# A minibinder for a winged helix DNA-binding protein

An arginine stands out beside a stretch of leucines on the mostly helical binding site of this target, a winged helix DNA-binding protein from Actinomycetes. All structures and binding effects described here are computed, not measured.

Target sequence: MTGVPQLDPVIHAQARLRVTATLATLCEGDRITFPRLQELLDMTAGNLSTHLRKLEEAGYVVITKAHERRTPVTYAELTRAGRRAFEDYTAALRSLLAPDAATGDPVGTDGLGADRDAAENGTRR

Starting binder, 65 residues: SSRIYRRAKRILRRLFEGHPEVLRRVLELGERGELTEESRAELGIHPAAGDALSAFVEEHRRLGQ

Predicted starting complex, target first:
Amino acid sequence: MTGVPQLDPVIHAQARLRVTATLATLCEGDRITFPRLQELLDMTAGNLSTHLRKLEEAGYVVITKAHERRTPVTYAELTRAGRRAFEDYTAALRSLLAPDAATGDPVGTDGLGADRDAAENGTRR
Amino acid sequence: SSRIYRRAKRILRRLFEGHPEVLRRVLELGERGELTEESRAELGIHPAAGDALSAFVEEHRRLGQ
């Protein structure tokens, strides 16, 4: 059985995971300036630029270059595809963190409530 | 700031949905620098998730400062 879950290799890289997760914490439709994103991630400009480009090439991020009065400003935003890819990544990751039994039921399906407290019957409850 | 911290915390809670005690243990180990391949394995965490988990735990610690 070779069923190791596939983790999206564009997202499953330390720096790009941090970038993608940070963008995913923003409200949908929000974009963030490059300097602000750099500050939040504590990354060098070159490092952040490289990883944003890779995310953009995958279709997960849109980078917009604009001018605010006479100052160039670069924005980054997760696309719908990028947000969906991150949600899929976290779902796959969750299965690797606690691959609980399929039952997931906190009360045993055979364990009617009465049997759950057999130890309490031994004392006084 | 605090809004981003709360959203990052939500990601960790979602990852460990249904297993809050595992999340608590992971965060305790992370603060002590004891979130290793061995301690992750004892918690039932697949090796393929180790790097991603460490990244989220470190980011949570950093943003909570």
């Amino acid at each position: 059985m070779t069923g190791v879950p596939q983790l999206d290799p564009v997202i499953h890289a330390q720096a790009r995971l941090r970038v993608t997760a940070t963008l995913a914490t923003l409200c949908e439709g929000d974009r963030i300036t490059f300097p602000r994103l750099q500050e939040l991630l504590d990354m060098t400009a070159g490092n952040l630029s490289t990883h944003l480009r890779k995310l953009e090439e995958a279709g997960y991020v849109v980078i917009t270059k604009a001018h605010e009065r006479r100052t160039p400003v670069t924005y980054a935003e997760l696309t719908r595809a990028g947000r969906r890819a991150f949600e899929d990544y976290t779902a796959a990751l969750r299965s690797l963190l606690a691959p609980d039994a399929a039952t997931g039921d906190p009360v045993g399906t055979d364990g009617l409530g009465a049997d759950r407290d057999a130890a309490e019957n031994g004392t006084r409850r | 700031s605090s809004r981003i911290y709360r959203r990052a915390k939500r990601i960790l809670r979602r990852l460990f949905e249904g297993h809050p005690e595992v999340l608590r243990r992971v965060l305790e180990l992370g603060e002590r620098g004891e979130l290793t391949e061995e301690s992750r394995a004892e918690l039932g965490i697949h090796p393929a998730a180790g790097d991603a988990l460490s990244a989220f735990v470190e980011e949570h610690r950093r943003l909570g400062q």

Each variant makes one change to the template, meaning the best design so far, and is compared with it. The starting binder is the first template.

## Variant 1

What happens when F56L replaces an aromatic ring in binder helix 4 with leucine?

Result: The variant ranks far higher and becomes the template. Phe56 lay against target Leu17, Phe86 and Leu93, whereas Leu56 keeps only Leu17. Elsewhere, binder Ile4 gains contact with target Thr25, binder Glu59 hydrogen-bonds to target Thr22, and binder Arg62 meets target Asp42. The smaller side chain may let the surrounding interface settle closer.

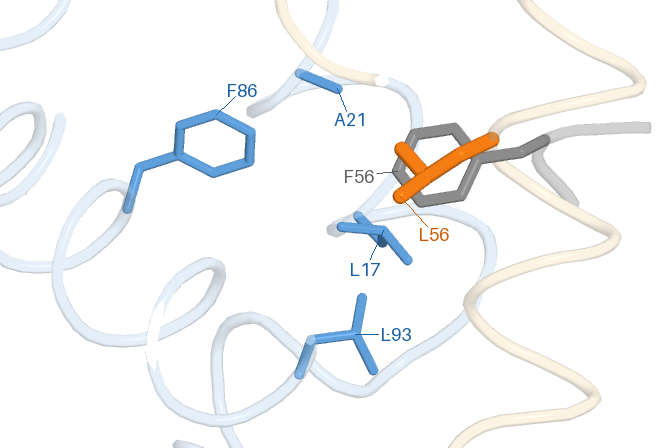
F56L, with the old side chain gray, the new one orange, and target Leu17, Ala21, Phe86 and Leu93 blue. In every panel, a dashed line is a polar contact in that particular model; the text follows the consensus of the predictions, so the two can differ.

## Variant 2

How does R62F, near the end of binder helix 4, fare?

Result: It is predicted to bind far worse. Arg62, although near the like-charged target Arg18, forms a salt bridge with target Asp42 and a hydrogen bond to the backbone of target Leu40. Phenylalanine merely rests against Leu40, which binder Leu63 no longer touches. The polar interactions seem worth more than this nonpolar replacement.

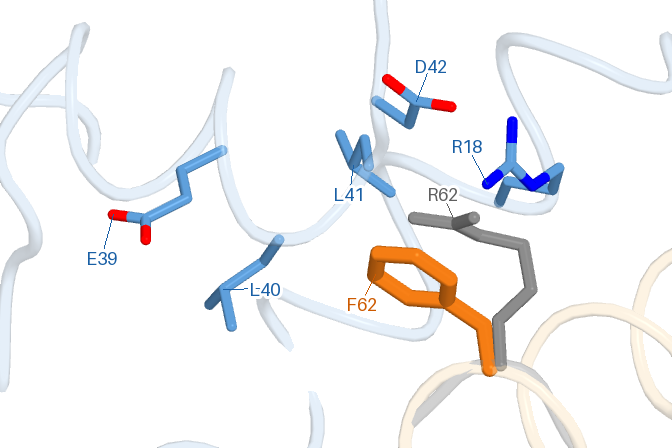
R62F with target Arg18, Leu40 and Asp42.

## Variant 3

What does H46F do in the binder loop before helix 4?

Result: The design ranks far lower. Both residues touch target Leu96 and share a backbone hydrogen bond with it, so local contacts do not explain the drop. The binder shifts, however, and its Ile4 and Arg62 lose their packing against target Thr25 and Asp42, respectively.

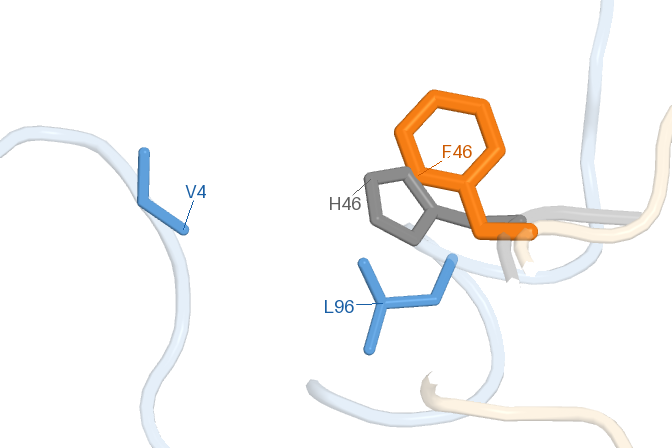
H46F with target Val4 and Leu96.

## Variant 4

How does R62Y, which puts a hydroxyl-bearing ring in binder helix 4, compare?

Result: Predicted binding is far worse. Tyr62 reaches target Leu40 and Asp42 but reproduces neither arginine's salt bridge nor its hydrogen bond, and binder Ile4 leaves target Thr25. Together with R62F, this suggests that touching the acidic patch is no substitute for complementing its charge.

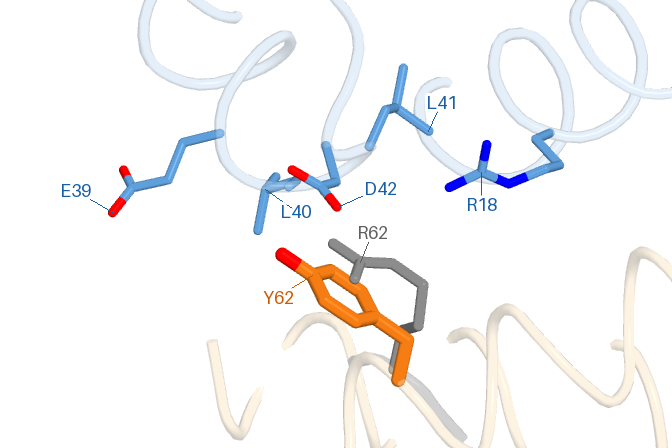
R62Y with target Arg18, Leu40 and Asp42.

## Variant 5

What follows from E42R, a charge reversal in binder helix 3?

Result: This variant ranks far lower. Neither side chain has a lasting contact with the target, so the cause is unclear. Binder Ile4 loses target Thr25, and binder Glu59 loses its hydrogen bond to target Thr22, perhaps through an indirect effect on the binder's shape or charge.

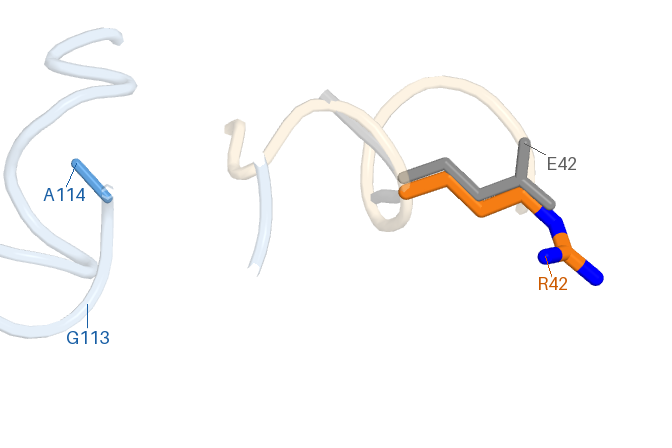
E42R with target Gly113 and Ala114.

## Variant 6

Where does A52Y, in binder helix 4, rank?

Result: It ranks far lower than the template. The methyl group of Ala52 sits against target Leu93, but with tyrosine the binder cannot be placed reliably. The ring may be too large for this space.

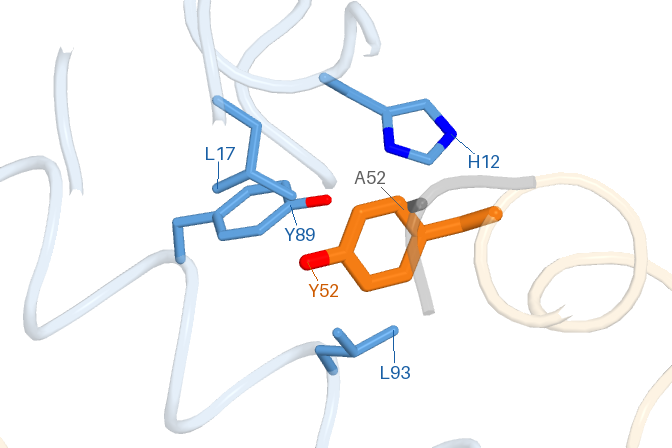
A52Y with target His12, Leu17, Tyr89 and Leu93.

## Variant 7

What about A52S, which adds only a hydroxyl at that binder position?

Result: It is predicted to bind far worse, and its placement is uncertain. Bulk alone is an unlikely explanation for so small a change. Serine is more polar than alanine and less favorable in helices, and either property could matter beside target Leu93.

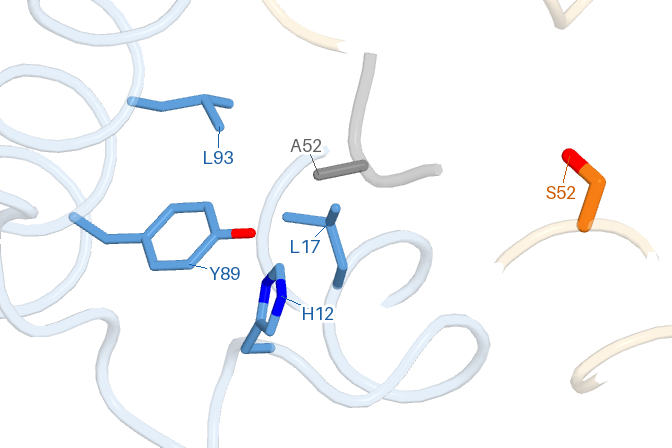
A52S laid onto the template's pose, with target His12, Leu17, Tyr89 and Leu93.

## Variant 8

How does A49M, a longer side chain early in binder helix 4, perform?

Result: The variant ranks far lower. Met49 touches target Leu93, Leu96 and Leu97, just as alanine does, while binder Leu15 loses target Thr90. The added length finds no new partner and may prop the surfaces apart.

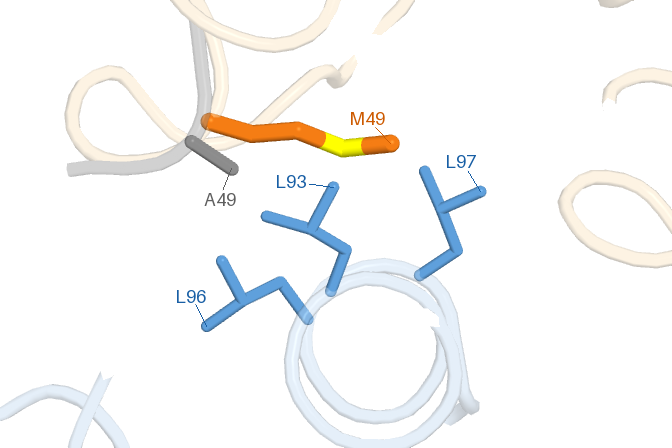
A49M with target Leu93, Leu96 and Leu97.

## Variant 9

What is the effect of A48K, which adds a positive charge to binder helix 4?

Result: The ranking is about the same, and the change is not kept. Ala48 only grazes target Val4, Leu7, His12 and Leu96, whereas lysine lies along Leu7 and Leu96. There appears to be room here, but filling it brings no clear benefit.

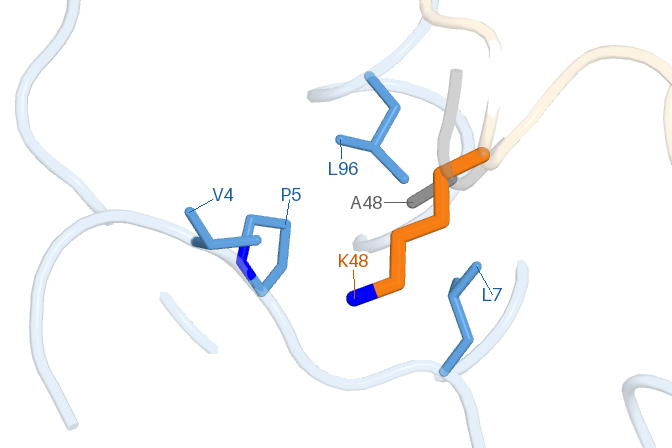
A48K with target Val4, Pro5, Leu7 and Leu96.

## Variant 10

How does H19Q, in the loop after binder helix 1, fare?

Result: It is predicted to bind better and becomes the template. His19 brushes target Ala98, Pro99 and Asp100, and Gln19 makes similarly faint contact with target Leu97 and Ala98. A flexible amide may suit this edge of the site, although these contacts do not explain the gain.

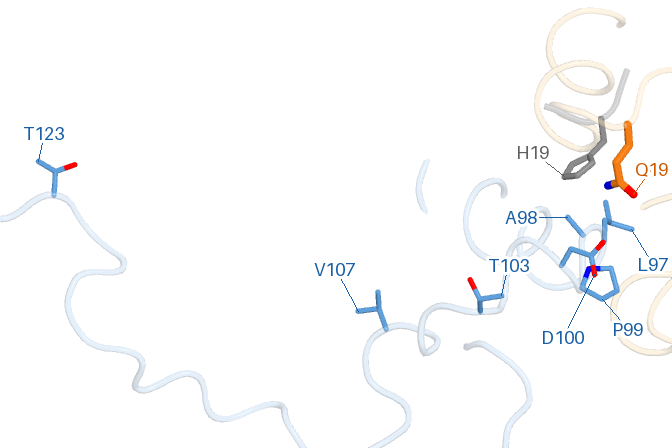
H19Q with target Leu97, Ala98, Pro99 and Asp100.

## Variant 11

What happens when L53K exchanges leucine for lysine in binder helix 4?

Result: The design ranks far lower, with no dependable model of the complex. Leu53 has only marginal contact with target Leu97 in the template. Lysine may bring charge too near that nonpolar surface or disturb the binder's own core.

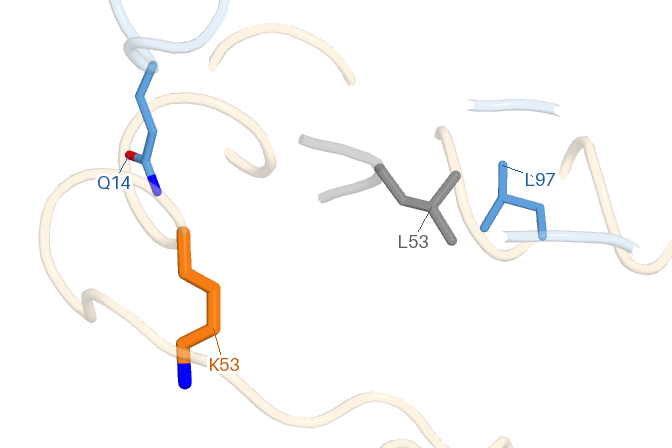
L53K laid onto the template's pose, with target Gln14 and Leu97.

## Variant 12

How does A52I, a branched nonpolar change in binder helix 4, compare?

Result: Predicted binding is far worse. Ile52 retains target Leu93 and adds His12, Ala13, Gln14 and Leu17, but the binder shifts. New contacts form, including binder Ile11 with target Ala21, while binder Ala49 loses target Leu97 and binder Glu59 loses its hydrogen bond to target Thr22. The extra bulk probably forces a poorer overall fit.

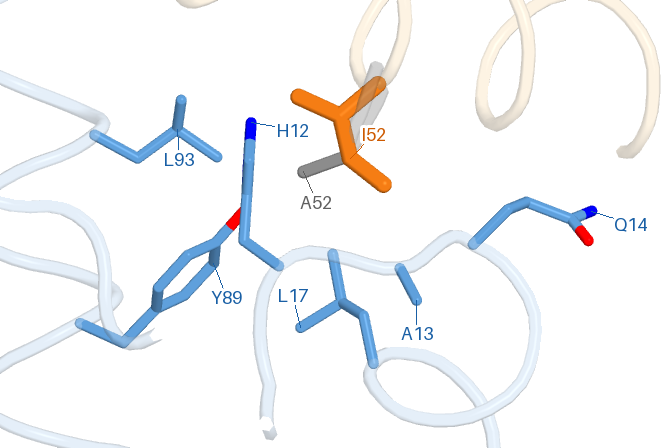
A52I with target His12, Ala13, Gln14, Leu17 and Leu93.

## Variant 13

What does L56W do in the middle of binder helix 4?

Result: It ranks far lower. Leu56 rests against target Leu17, whereas the tryptophan variant has no trustworthy placement. Given the earlier comparison with phenylalanine, this position seems poorly suited to large, rigid rings.

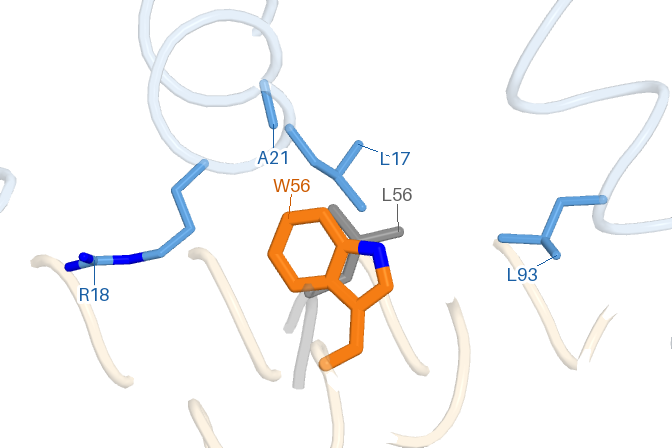
L56W with target Leu17, Arg18, Ala21 and Leu93.

## Variant 14

What follows when E59Q turns an acid in binder helix 4 into an amide?

Result: The variant ranks higher and becomes the template. Glu59 formed a salt bridge with target Arg18 and a hydrogen bond to target Thr22. Gln59 stays against Arg18 and hydrogen-bonds to both it and the backbone of target Leu40. Binder Asp51 and Ala55 also gain contact with target Gln14 and Arg18, respectively. An amide can donate as well as accept hydrogen bonds, which may outweigh the lost charge pair.

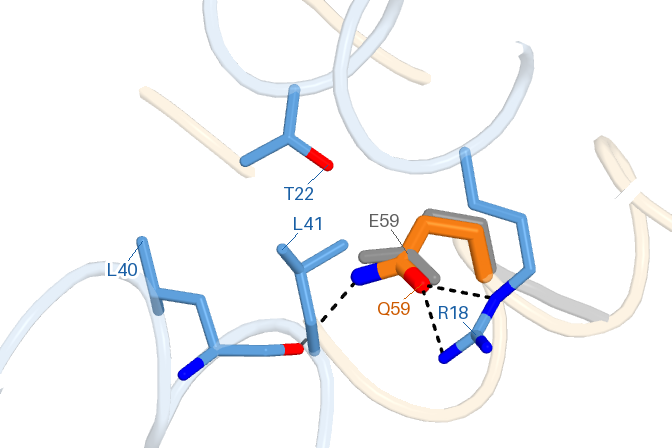
E59Q with target Arg18, Thr22, Leu40 and Leu41.

## Variant 15

Where does A52W, in binder helix 4, rank against this template?

Result: It ranks far lower. Trp52 trades alanine's contact with target Leu93 for target Leu17 and His12, hydrogen-bonding to the latter. Binder Gln19 loses the template's links to target Leu97 and Pro99, and binder Asp51 loses target Gln14. Making room for the ring apparently loosens other parts of the interface.

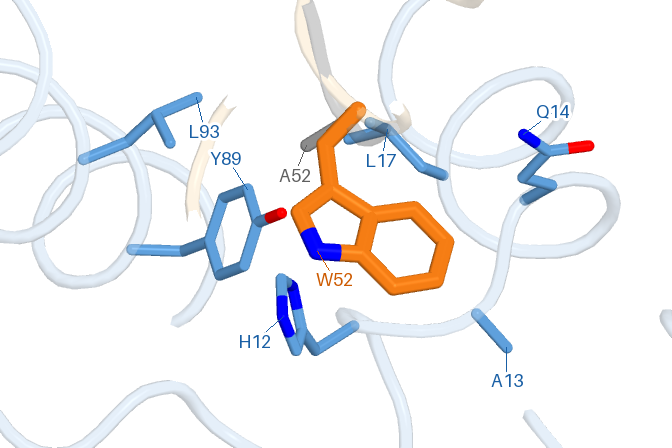
A52W with target His12, Gln14, Leu17 and Leu93.

## Variant 16

How does L56W fare now that binder helix 4 carries Gln59?

Result: Again it is predicted to bind far worse. Trp56 reaches beyond target Leu17 to Phe86 and Leu93, as the original phenylalanine did. The binder moves, separating its Gln19 from target Leu97 and Pro99 and its Asp51 from target Gln14. The ring may act as a wedge.

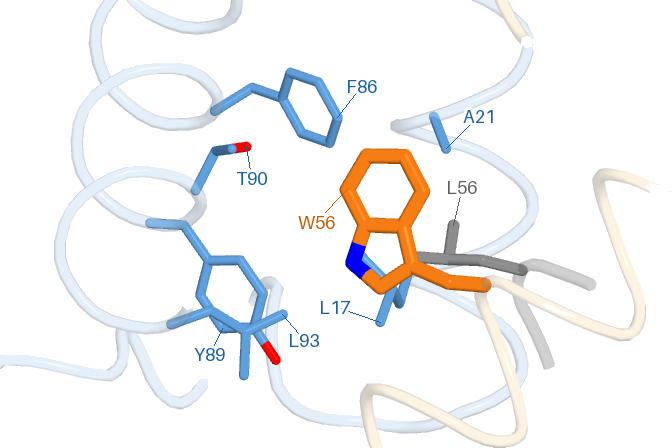
L56W with target Leu17, Phe86 and Leu93.

## Variant 17

What is the effect of A49D, which adds a negative charge to binder helix 4?

Result: The design ranks far lower, and no reliable bound arrangement emerges. Ala49 nestles against target Leu96 and Leu97, where burying a carboxylate should be costly. Together with A49M, this points to a need for a small, nonpolar residue.

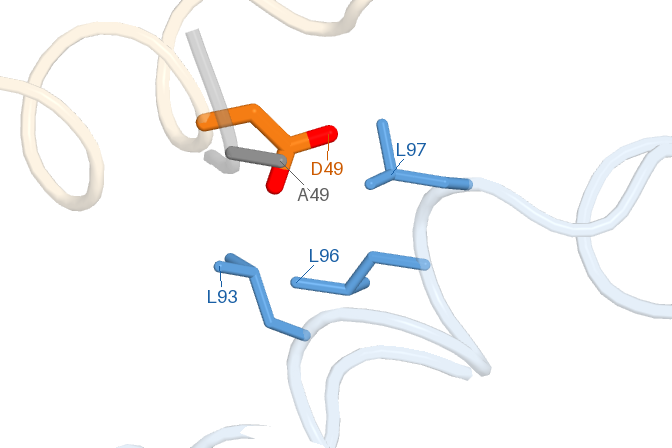
A49D laid onto the template's pose, with target Leu93, Leu96 and Leu97.

## Variant 18

How does I4M, near the start of binder helix 1, perform?

Result: Predicted binding is essentially unchanged, so the template keeps Ile4. Both residues touch target Thr25 and Leu26, and methionine also reaches target Leu40. Among other adjustments, binder Arg3 meets target Cys27, while binder Gln59 gains a hydrogen bond to target Thr22 but loses its packing against target Arg18. Either nonpolar side chain seems adequate.

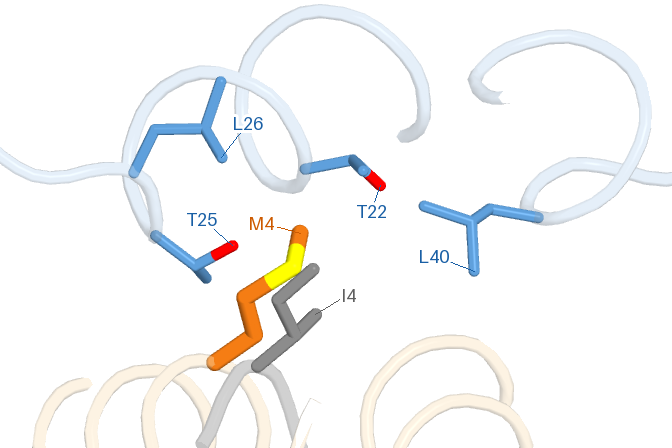
I4M with target Thr22, Thr25, Leu26 and Leu40.

## Variant 19

What happens when L56M puts an unbranched side chain in binder helix 4?

Result: It ranks about level with the template and is not kept. Like leucine, Met56 contacts target Leu17, although binder Asp51 and Arg62 lose their packing against target Gln14 and Asp42, respectively. Similar size and nonpolar character probably explain the tolerance.

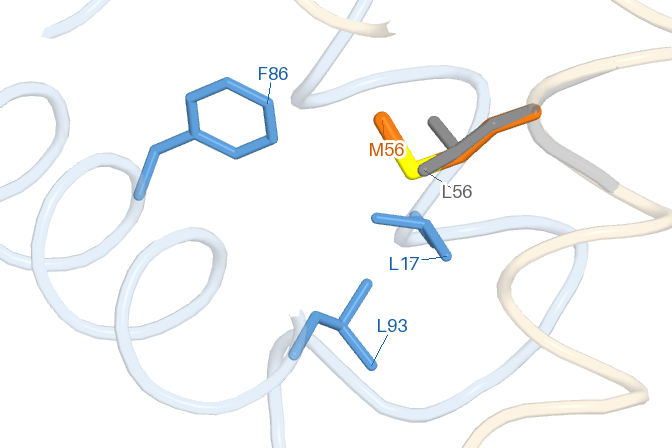
L56M, with the template laid onto the variant's pose, beside target Leu17, Phe86 and Leu93.

## The best design

The best design is variant 14, which carries F56L/H19Q/E59Q and ranks far higher than the starting binder. Its interface is modelled with confidence.

Final sequence: SSRIYRRAKRILRRLFEGQPEVLRRVLELGERGELTEESRAELGIHPAAGDALSALVEQHRRLGQ

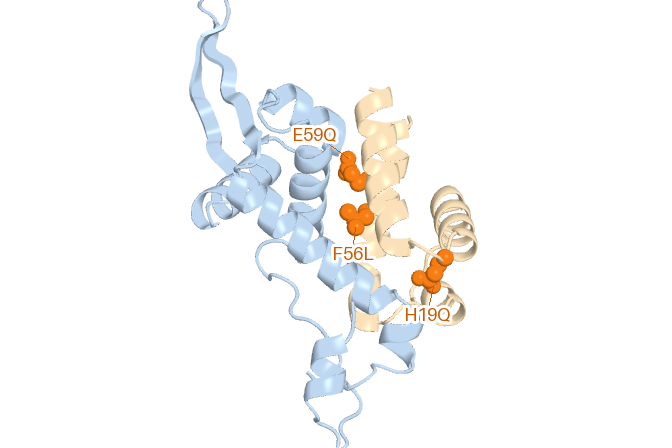
The final complex, with the target pale blue, the binder pale orange and the F56L/H19Q/E59Q side chains as orange spheres.

## What this target wants from a binder

The predictions favor a close nonpolar fit built from modest side chains. In binder helix 4, that means alanine at 49 against target Leu96 and Leu97, alanine at 52 against target Leu93, and leucine or methionine at 56 against target Leu17. In helix 1, isoleucine or methionine at 4 covers target Thr25 and Leu26. Binder Ile11, Leu15 and Phe16 extend the nonpolar surface, though no variant tests them.

Around this center, the predictions favor polar binder residues: glutamine at 59 between target Arg18 and the Leu40 backbone, arginine at 62 paired with target Asp42, and glutamine at 19, which hydrogen-bonds to the backbone of target Leu97 in the final model.

They disfavor bulk or polarity at binder positions 49 and 52, aromatic rings at 56 and 62, lysine at 53, phenylalanine at 46 and arginine at 42. Here, a side chain that touches more of the target often ranks below one that lets the rest of the binder sit well.